The target is a GIY-YIG nuclease family protein from Halobacteria, with the sequence: MSLEWSEPYRLAERLDADPPDTGVYRIWYEEQDSTLAYIGESSNIPSRLYNHEQTFGEQGLFAYAERGDLDASHKRQEIETDLIGAYYIETKQAPLAQFGHTDRVPP

The starting design is a minibinder of 90 residues: GLDDDDESIKKIAKYLKKHDSFSDKDVLKIAKKISKIIKKIRGKDEIMSFKVGKRTFKVASIKEGVYFLYFIKKDGEERAINLNKYLKYQ

Computed backbone of the complex, before any changes:
């Protein structure tokens, strides 16, 4: 499938980016720009990016792809899974924070 | 057990049939190979490929307990399917 990714924005500047409500997004650290940190889907991307700023901090960058045409969460989750799987097949590694490596399960 | 594997195999087979044109025989064969590969690679960061007919499939394990199937549909679309929701062990 084809997605139209936005330009990169800092998570701290997410309000200026005016992200859409519905779609998919990807997050990476500025100093590790060849490696993704997280891939997600949401029907409330602004809310998710607010939470992700707390996790990834000032070095966190994001881009989004709007999919307001996908009302159903399972259809957005299919795109999310396709993105995660393709990334793993290509790079041999999951996004850095996708599944967690701590004693707790990521939210 | 074997009953758990059979149910997982049936769920995977049903999904594949819904999302591409596979024969009933091929779909079951694919699902059985997926189950066997997961048993070999679970708990590791590993990818194994297999073929059924002329089609190639990849089963991926991420050591945090995530499994997915990657393949290219007959129309050329690349798909990755999270297998955890069809497996008993999640």
């Amino acid at each position: 499938m084809s997605l139209e990714w936005s330009e990169p924005y800092r998570l701290a500047e997410r309000l200026d980016a005016d992200p859409p409500d519905t779609g998919v997004y990807r997050i990476w650290y500025e100093e590790q720009d060849s490696t993704l940190a997280y891939i997600g889907e949401s029907s409330n991307i602004p809310s998710r990016l607010y939470n992700h700023e707390q996790t990834f901090g000032e070095q966190g960058l994001f881009a989004y792809a709007e999919r307001g045409d996908l009302d159903a969460s399972h259809k957005r989750q299919e795109i999310e899974t396709d993105l995660i799987g393709a990334y793993y097949i290509e790079t041999k590694q999951a996004p850095l924070a996708q599944f967690g490596h701590t004693d707790r399960v990521p939210p | 057990g074997l009953d758990d594997d059979d149910e997982s195999i049936k769920k995977i087979a049903k999904y594949l049939k819904k999302h591409d044109s596979f024969s009933d025989k091929d779909v079951l064969k694919i699902a059985k190979k997926i189950s066997k590969i997961i048993k070999k690679i679970r708990g590791k960061d590993e990818i194994m490929s297999f073929k059924v007919g002329k089609r190639t499939f990849k089963v991926a394990s991420i050591k945090e307990g995530v499994y997915f199937l990657y393949f290219i549909k007959k129309d050329g679309e690349e798909r990755a399917i999270n297998l955890n929701k069809y497996l008993k062990y999640q």

The site centres on a target helix bearing D82, G85, Y88 and I89, with K92, F99 and H101 in nearby loops. The binder meets it with four strands and a connecting loop. All structures and effects on binding here are computed rather than measured, so they may be mistaken. Each substitution is made in the binder, on the best design so far, and is carried forward only where stated.

## Design 1

What does E64D do to binding?

Result: The design is predicted to bind much more weakly than the start. Binder E64, in a loop, hydrogen-bonds to target H101 and rests against it. With aspartate, the binder cannot be placed reliably. The charge is unchanged, so the shorter reach is the likely cause.

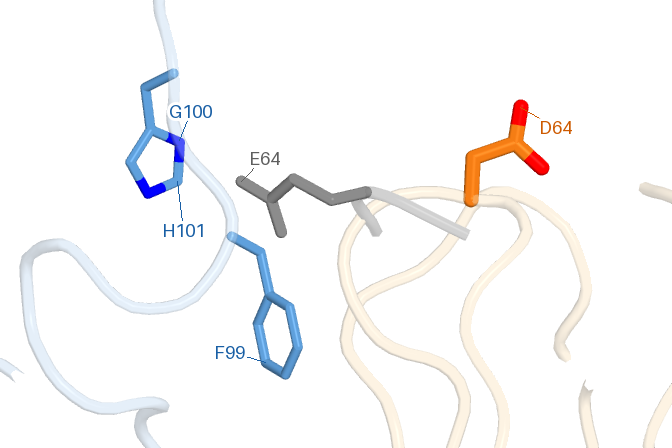
E64D laid onto the earlier pose, with the old side chain gray, the new one orange and target F99, G100 and H101 blue. These views use one predicted model apiece and draw its polar contacts as dashes; some don't hold up in repeat predictions, and the text doesn't count them.

## Design 2

How does E64Q compare with the start?

Result: Much weaker binding is predicted. Glutamine has the length of the glutamate that reaches target H101 and can still form hydrogen bonds, yet no dependable complex emerges. Taken with E64D, this suggests that the position needs both length and negative charge.

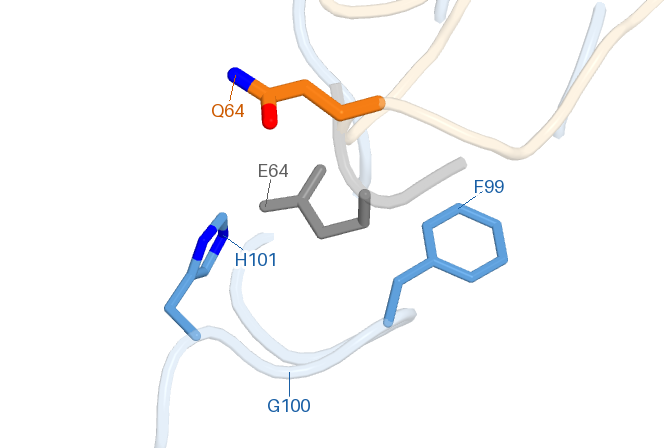
E64Q laid onto the earlier pose beside target F99, G100 and H101.

## Design 3

What follows from Y70N/E78Q?

Result: The pair is predicted to bind more tightly, and both substitutions are kept. In strand 3, binder N70 touches target I89 as the tyrosine did. In strand 4, binder E78 only grazes target D82, whereas Q78 settles against target A86. Removing a negative charge near an aspartate may ease repulsion, though this comparison cannot divide the credit. Among nearby shifts, binder F68 gains target F99, and binder A80 trades target G85 for T81.

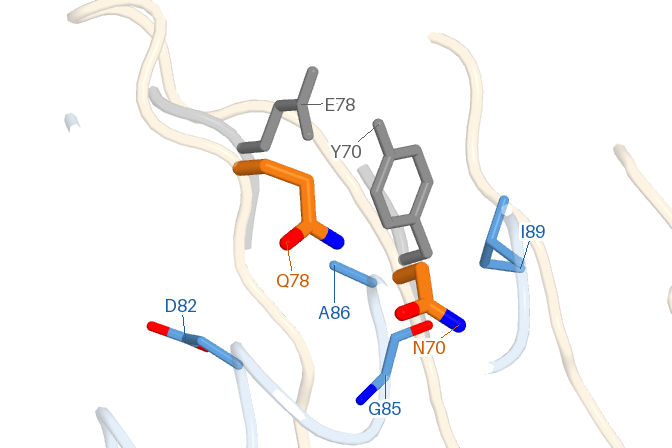
Y70N/E78Q with target D82, G85, A86 and I89.

## Design 4

How does V66N/R79Y fare?

Result: It is predicted to bind much more weakly than the best design so far, with no trustworthy placement. Binder V66 in strand 3 lies against target F99, and binder R79 in strand 4 forms salt bridges with target E78 and D82. The pair makes a hydrophobic contact polar and removes a complementary charge, and either could explain the loss.

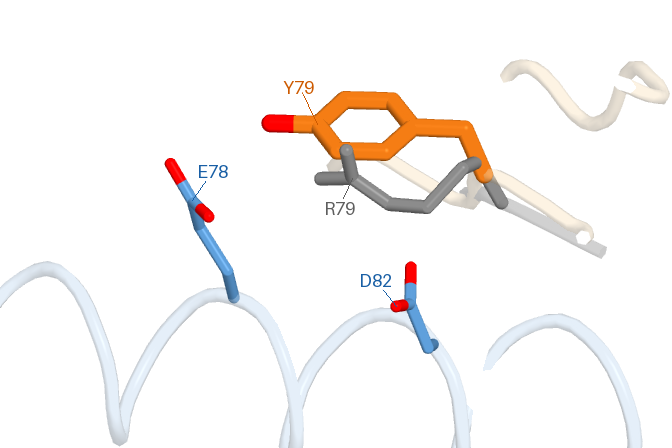
R79Y overlaid on the earlier pose near target E78 and D82.

## Design 5

What is the effect of D45E/A60G?

Result: Predicted binding is far weaker, and the binder's position becomes uncertain. Beforehand, binder loop residue D45 hardly reaches target Y88, while binder A60 in strand 2 sits against that ring. Glycine removes the contacting methyl group and may loosen the strand, but its effect is not separated from that of D45E.

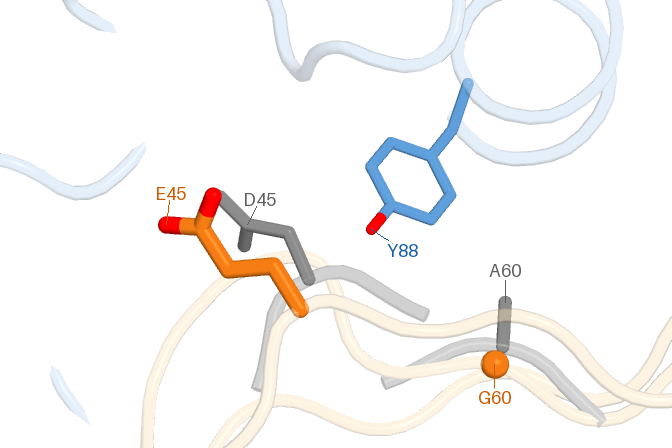
D45E/A60G overlaid on the earlier pose beside target Y88.

## Design 6

What happens with I62T/V66L?

Result: This design is predicted to bind much more weakly. Binder I62 in strand 2 covers target Y88, A94 and F99, and binder V66 shares F99. The variant has no reliable bound structure. Threonine offers less hydrophobic surface and leucine changes the shape beside it, so either might disturb this cluster.

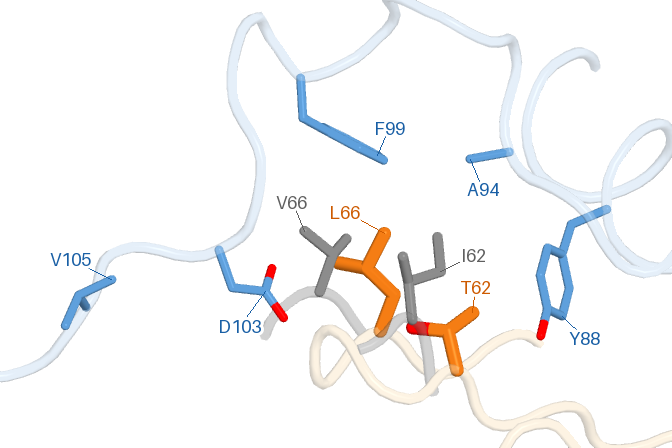
I62T/V66L with target Y88, A94, F99, D103 and V105.

## Design 7

How does H19P/F68Y affect binding?

Result: The prediction is for much weaker binding, without a settled pose. Binder H19 in helix 1 only brushes target E78, while binder F68 in strand 3 nestles against target T81, I84 and F99. Proline could disrupt the helix, or the tyrosine hydroxyl could be hard to bury.

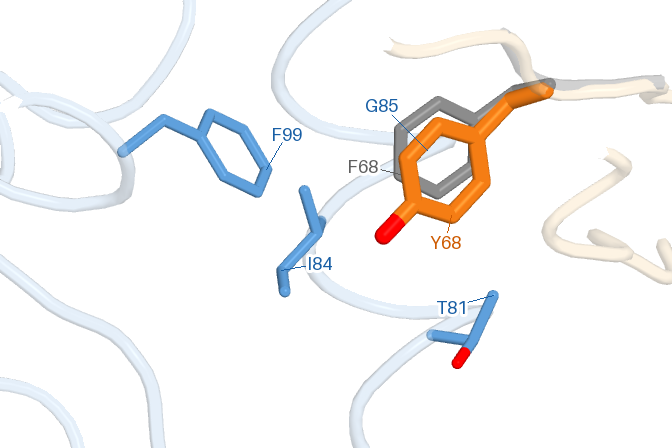
F68Y laid onto the earlier pose among target T81, I84, G85 and F99.

## Design 8

What does L28K/I62M change?

Result: The binder is predicted to bind much more tightly, and both substitutions are carried forward. Position 28, in helix 2, has no lasting target contact before or after. Binder M62 retains target Y88 and F99, though not A94 in this model. Next to it, binder K63 gains target R104 and binder E64 gains target F99, which binder F68 loses. Flexible, unbranched methionine may let the loop settle closer, although L28K could also contribute.

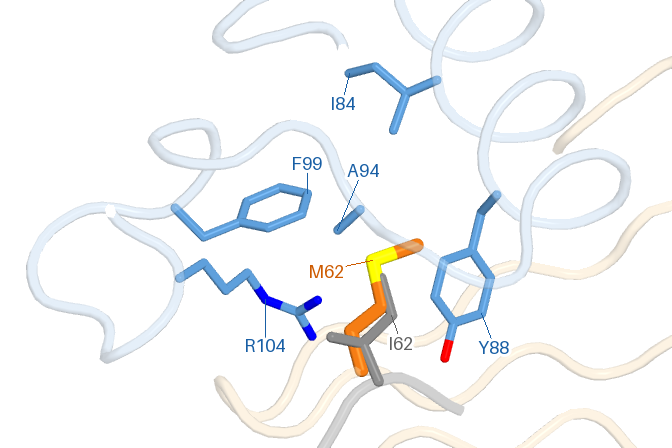
I62M with target I84, Y88, A94, F99 and R104.

## Design 9

What comes of Y15K?

Result: Tighter binding is predicted, making this the best design so far. Neither tyrosine nor lysine at this helix 1 position touches the target consistently, so the contacts do not explain the gain.

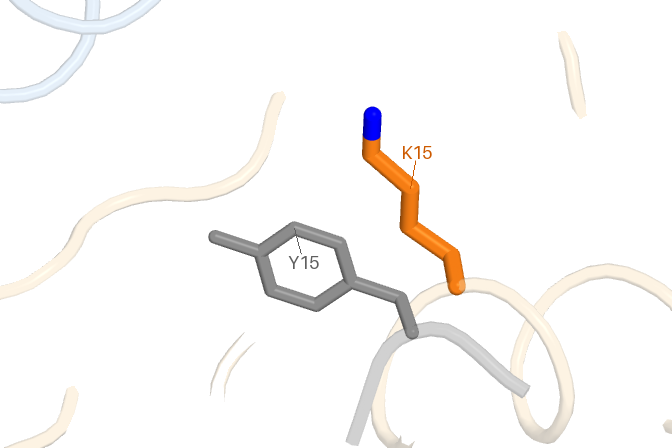
Y15K, with no target residue close enough to be drawn.

## Design 10

How does D45N/A80F compare?

Result: It is predicted to bind more weakly. Binder D45 by now forms a salt bridge with target R104, which N45 exchanges for hydrogen bonds to target Y88 and the K92 backbone. In strand 4, binder F80 keeps alanine's contact with target T81 and backbone hydrogen bond to D82, and also spreads over G85, A86 and I89. Elsewhere some contacts form, but binder K58 loses target I89, and binder K63 and E64 lose their packing against target R104 and F99, respectively. The lost charge pair or the bulky ring may cost more than the new contacts return.

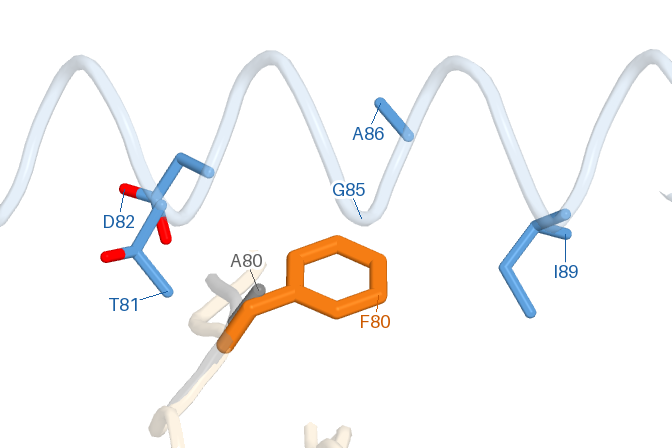
A80F with target T81, D82, G85, A86 and I89.

## Design 11

What is the outcome of M62I/F71Y?

Result: The pair is predicted to bind far more weakly. Isoleucine touches target Y88, A94 and F99, just as binder M62 now does, and position 71 in strand 3 makes no steady contact either way. However, binder D45, K63 and E64 all lose interactions with target R104. This fits the idea that methionine helps position the loop, although F71Y may share responsibility.

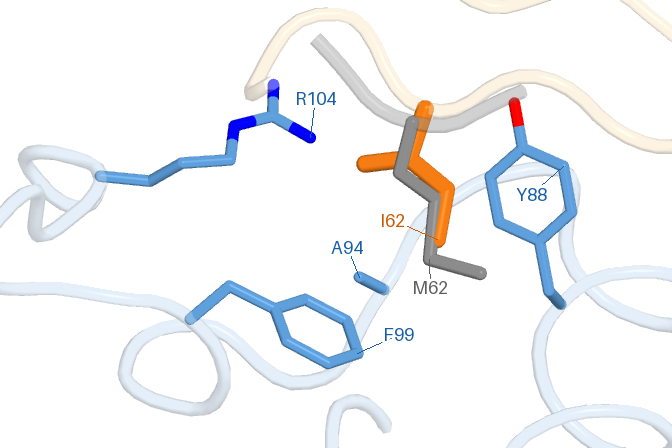
M62I with target Y88, A94, F99 and R104.

## Design 12

What does M62T do on its own?

Result: Weaker binding is predicted. Binder T62 still meets target Y88 and F99 but no longer reaches A94, and binder F68 trades target G85 for F99. A long nonpolar side chain seems to suit this patch better than a short, branched, polar one.

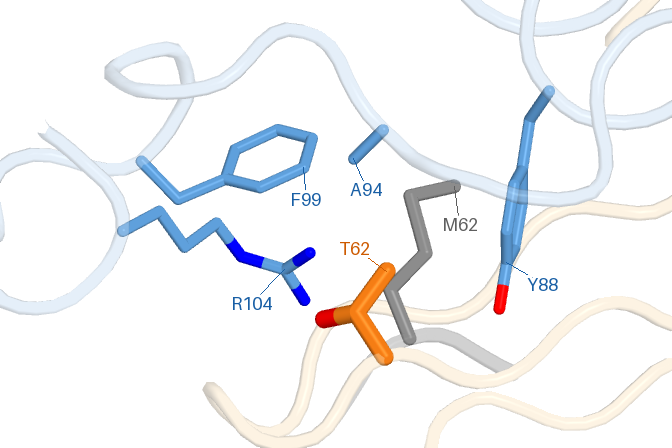
M62T with target Y88, A94, F99 and R104.

## Design 13

How does the binder respond to I47P/E64G?

Result: It is predicted to bind much more weakly and cannot be placed with confidence. Binder I47 in strand 1 lies across target Y88, I89 and K92, while binder E64 contacts target F99 and T102 and pairs with R104. Proline tends to distort strands and glycine removes the side chain, so both are plausible causes.

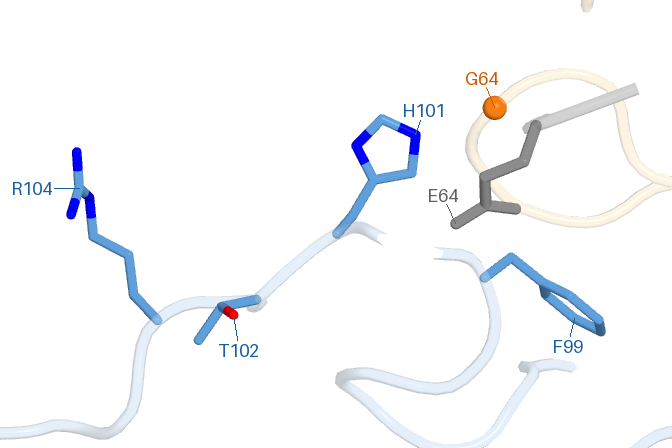
E64G with target F99, H101, T102 and R104.

## Design 14

What happens when N70Y/Q78E restores two starting residues?

Result: Predicted binding becomes much weaker. Binder N70 touches target G85 and I89, but tyrosine keeps only I89. Binder Q78 rests on target A86, whereas glutamate merely skims A86 and D82. Binder D45 gains a hydrogen bond to target Y88 as binder E46 loses its backbone bond there. Bulk at 70 and charge at 78 may both hinder a close fit.

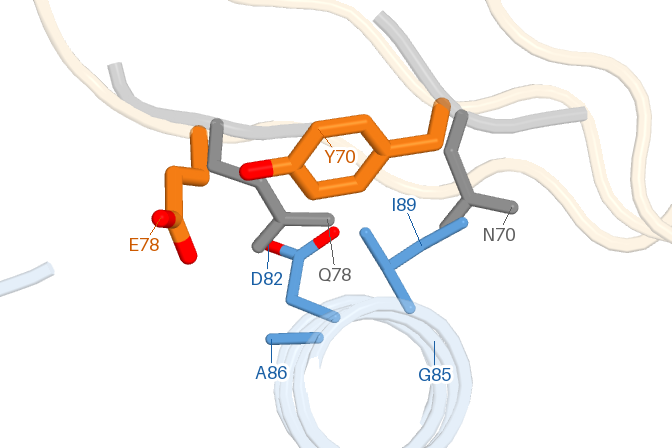
N70Y/Q78E with target D82, G85, A86 and I89.

## Design 15

What does E64D do in the present background?

Result: The design is again predicted to bind much more weakly. Glutamate reaches target F99, T102 and R104, but aspartate only grazes F99 and makes no salt bridge. Binder D45 and K63 also lose target R104, suggesting that one methylene group of reach supports a wider network.

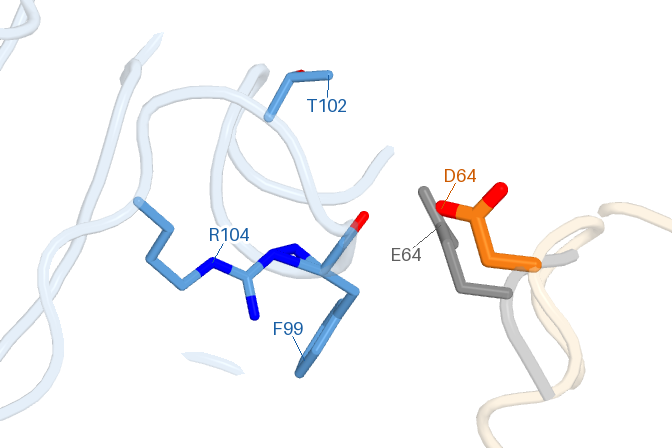
E64D with target F99, T102 and R104.

## Design 16

How does R79Y fare alone?

Result: Far weaker binding is predicted. Binder R79 forms salt bridges with target E78 and D82, which tyrosine scarcely touches. Binder K15 picks up a salt bridge to target E78, apparently without compensating. This acidic patch seems to need a positive side chain that spans both carboxylates.

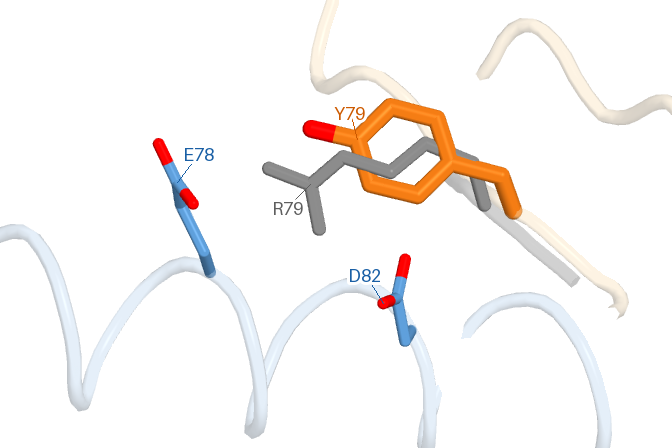
R79Y with target E78 and D82.

## Design 17

What follows from K58I?

Result: The variant is predicted to bind much more weakly, and its placement is unresolved. Binder K58 in strand 2 leans on target I89. Isoleucine would seem a natural partner there, so that contact does not explain the loss. Lysine's reach or charge may matter.

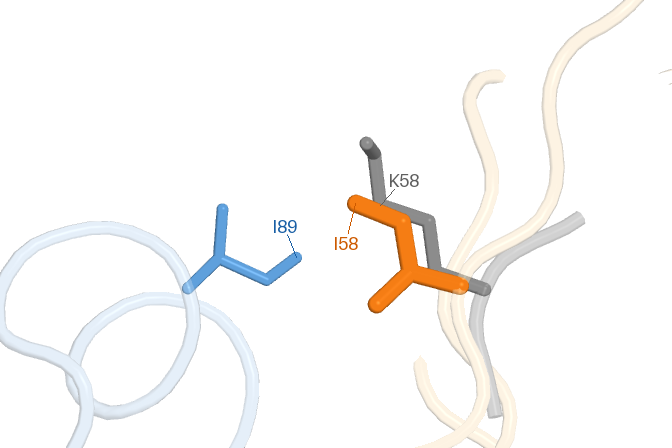
K58I with target I89.

## Design 18

What is the effect of I47A/R79M?

Result: Much weaker binding is expected, with no convincing complex. Alanine is probably too small to cover target Y88, I89 and K92 as binder I47 does, and methionine cannot reproduce arginine's salt bridges to target E78 and D82. The share of each is unknown.

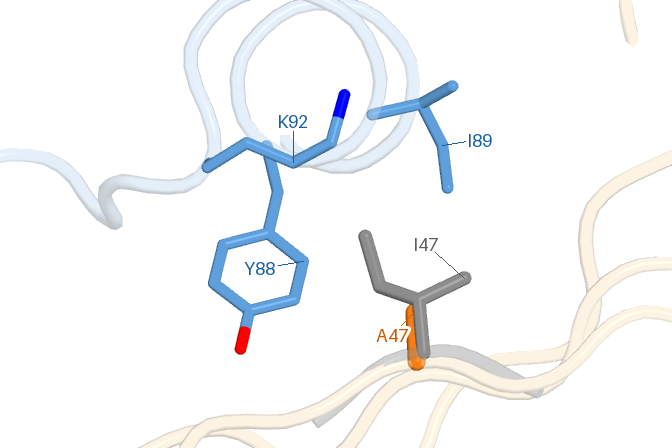
I47A laid onto the earlier pose beside target Y88, I89 and K92.

## Design 19

What does Q78E do by itself?

Result: It is predicted to bind more weakly. Binder Q78 sits against target A86, while glutamate makes only glancing contact with A86 and D82. The two side chains are similar in size, which points to repulsion from target D82. The loss is milder than with N70Y/Q78E, suggesting that binder N70 also contributes.

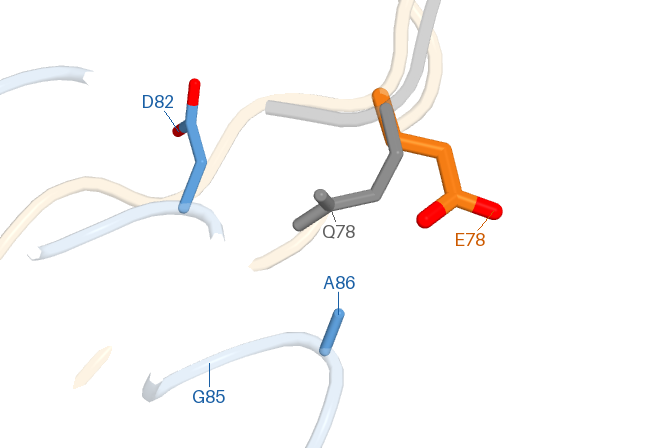
Q78E with target D82, G85 and A86.

## The overall picture

Design 9 is the best overall. It carries Y15K/L28K/I62M/Y70N/E78Q, has a confidently modelled interface and is predicted to bind much more tightly than the start.

Its sequence is: GLDDDDESIKKIAKKLKKHDSFSDKDVKKIAKKISKIIKKIRGKDEIMSFKVGKRTFKVASMKEGVYFLNFIKKDGEQRAINLNKYLKYQ

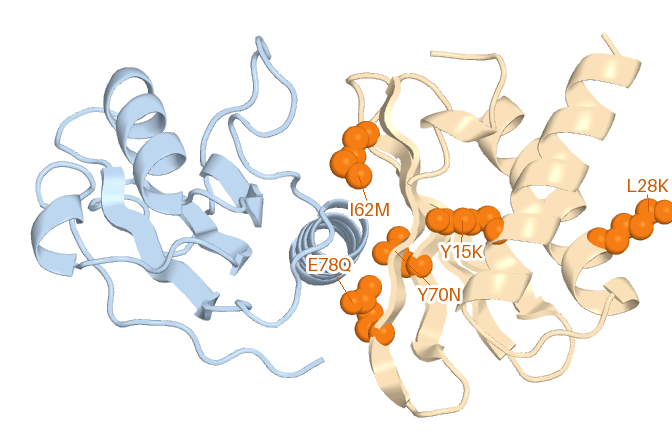
The whole final complex, with the target pale blue, the binder pale orange and side chains that differ from the start as orange spheres.

The predictions favor a hydrophobic centre flanked by complementary charges. In the centre, binder I47, A60, M62 and V66 together cover target Y88, I89 and F99, while binder F68 lies against target T81, I84 and G85. Methionine is the preferred residue of those tried at 62, but the evidence for the other four comes only from paired substitutions. Beside target I89, lysine is favored at binder position 58 and, less directly, a compact asparagine at 70. Binder E46 and S61 add backbone hydrogen bonds to target Y88, as binder A80 does to target D82.

On one flank, the predictions favor glutamate at binder position 64, joining binder D45 around target R104. On the other, they favor arginine at 79 facing target E78 and D82, with a neutral glutamine at binder position 78. They argue against shortening or neutralizing binder E64, removing the charge of binder R79, or placing an acid at binder position 78. More tentatively, they also disfavor proline or glycine in the contacting strands and extra bulk at binder positions 68 and 80.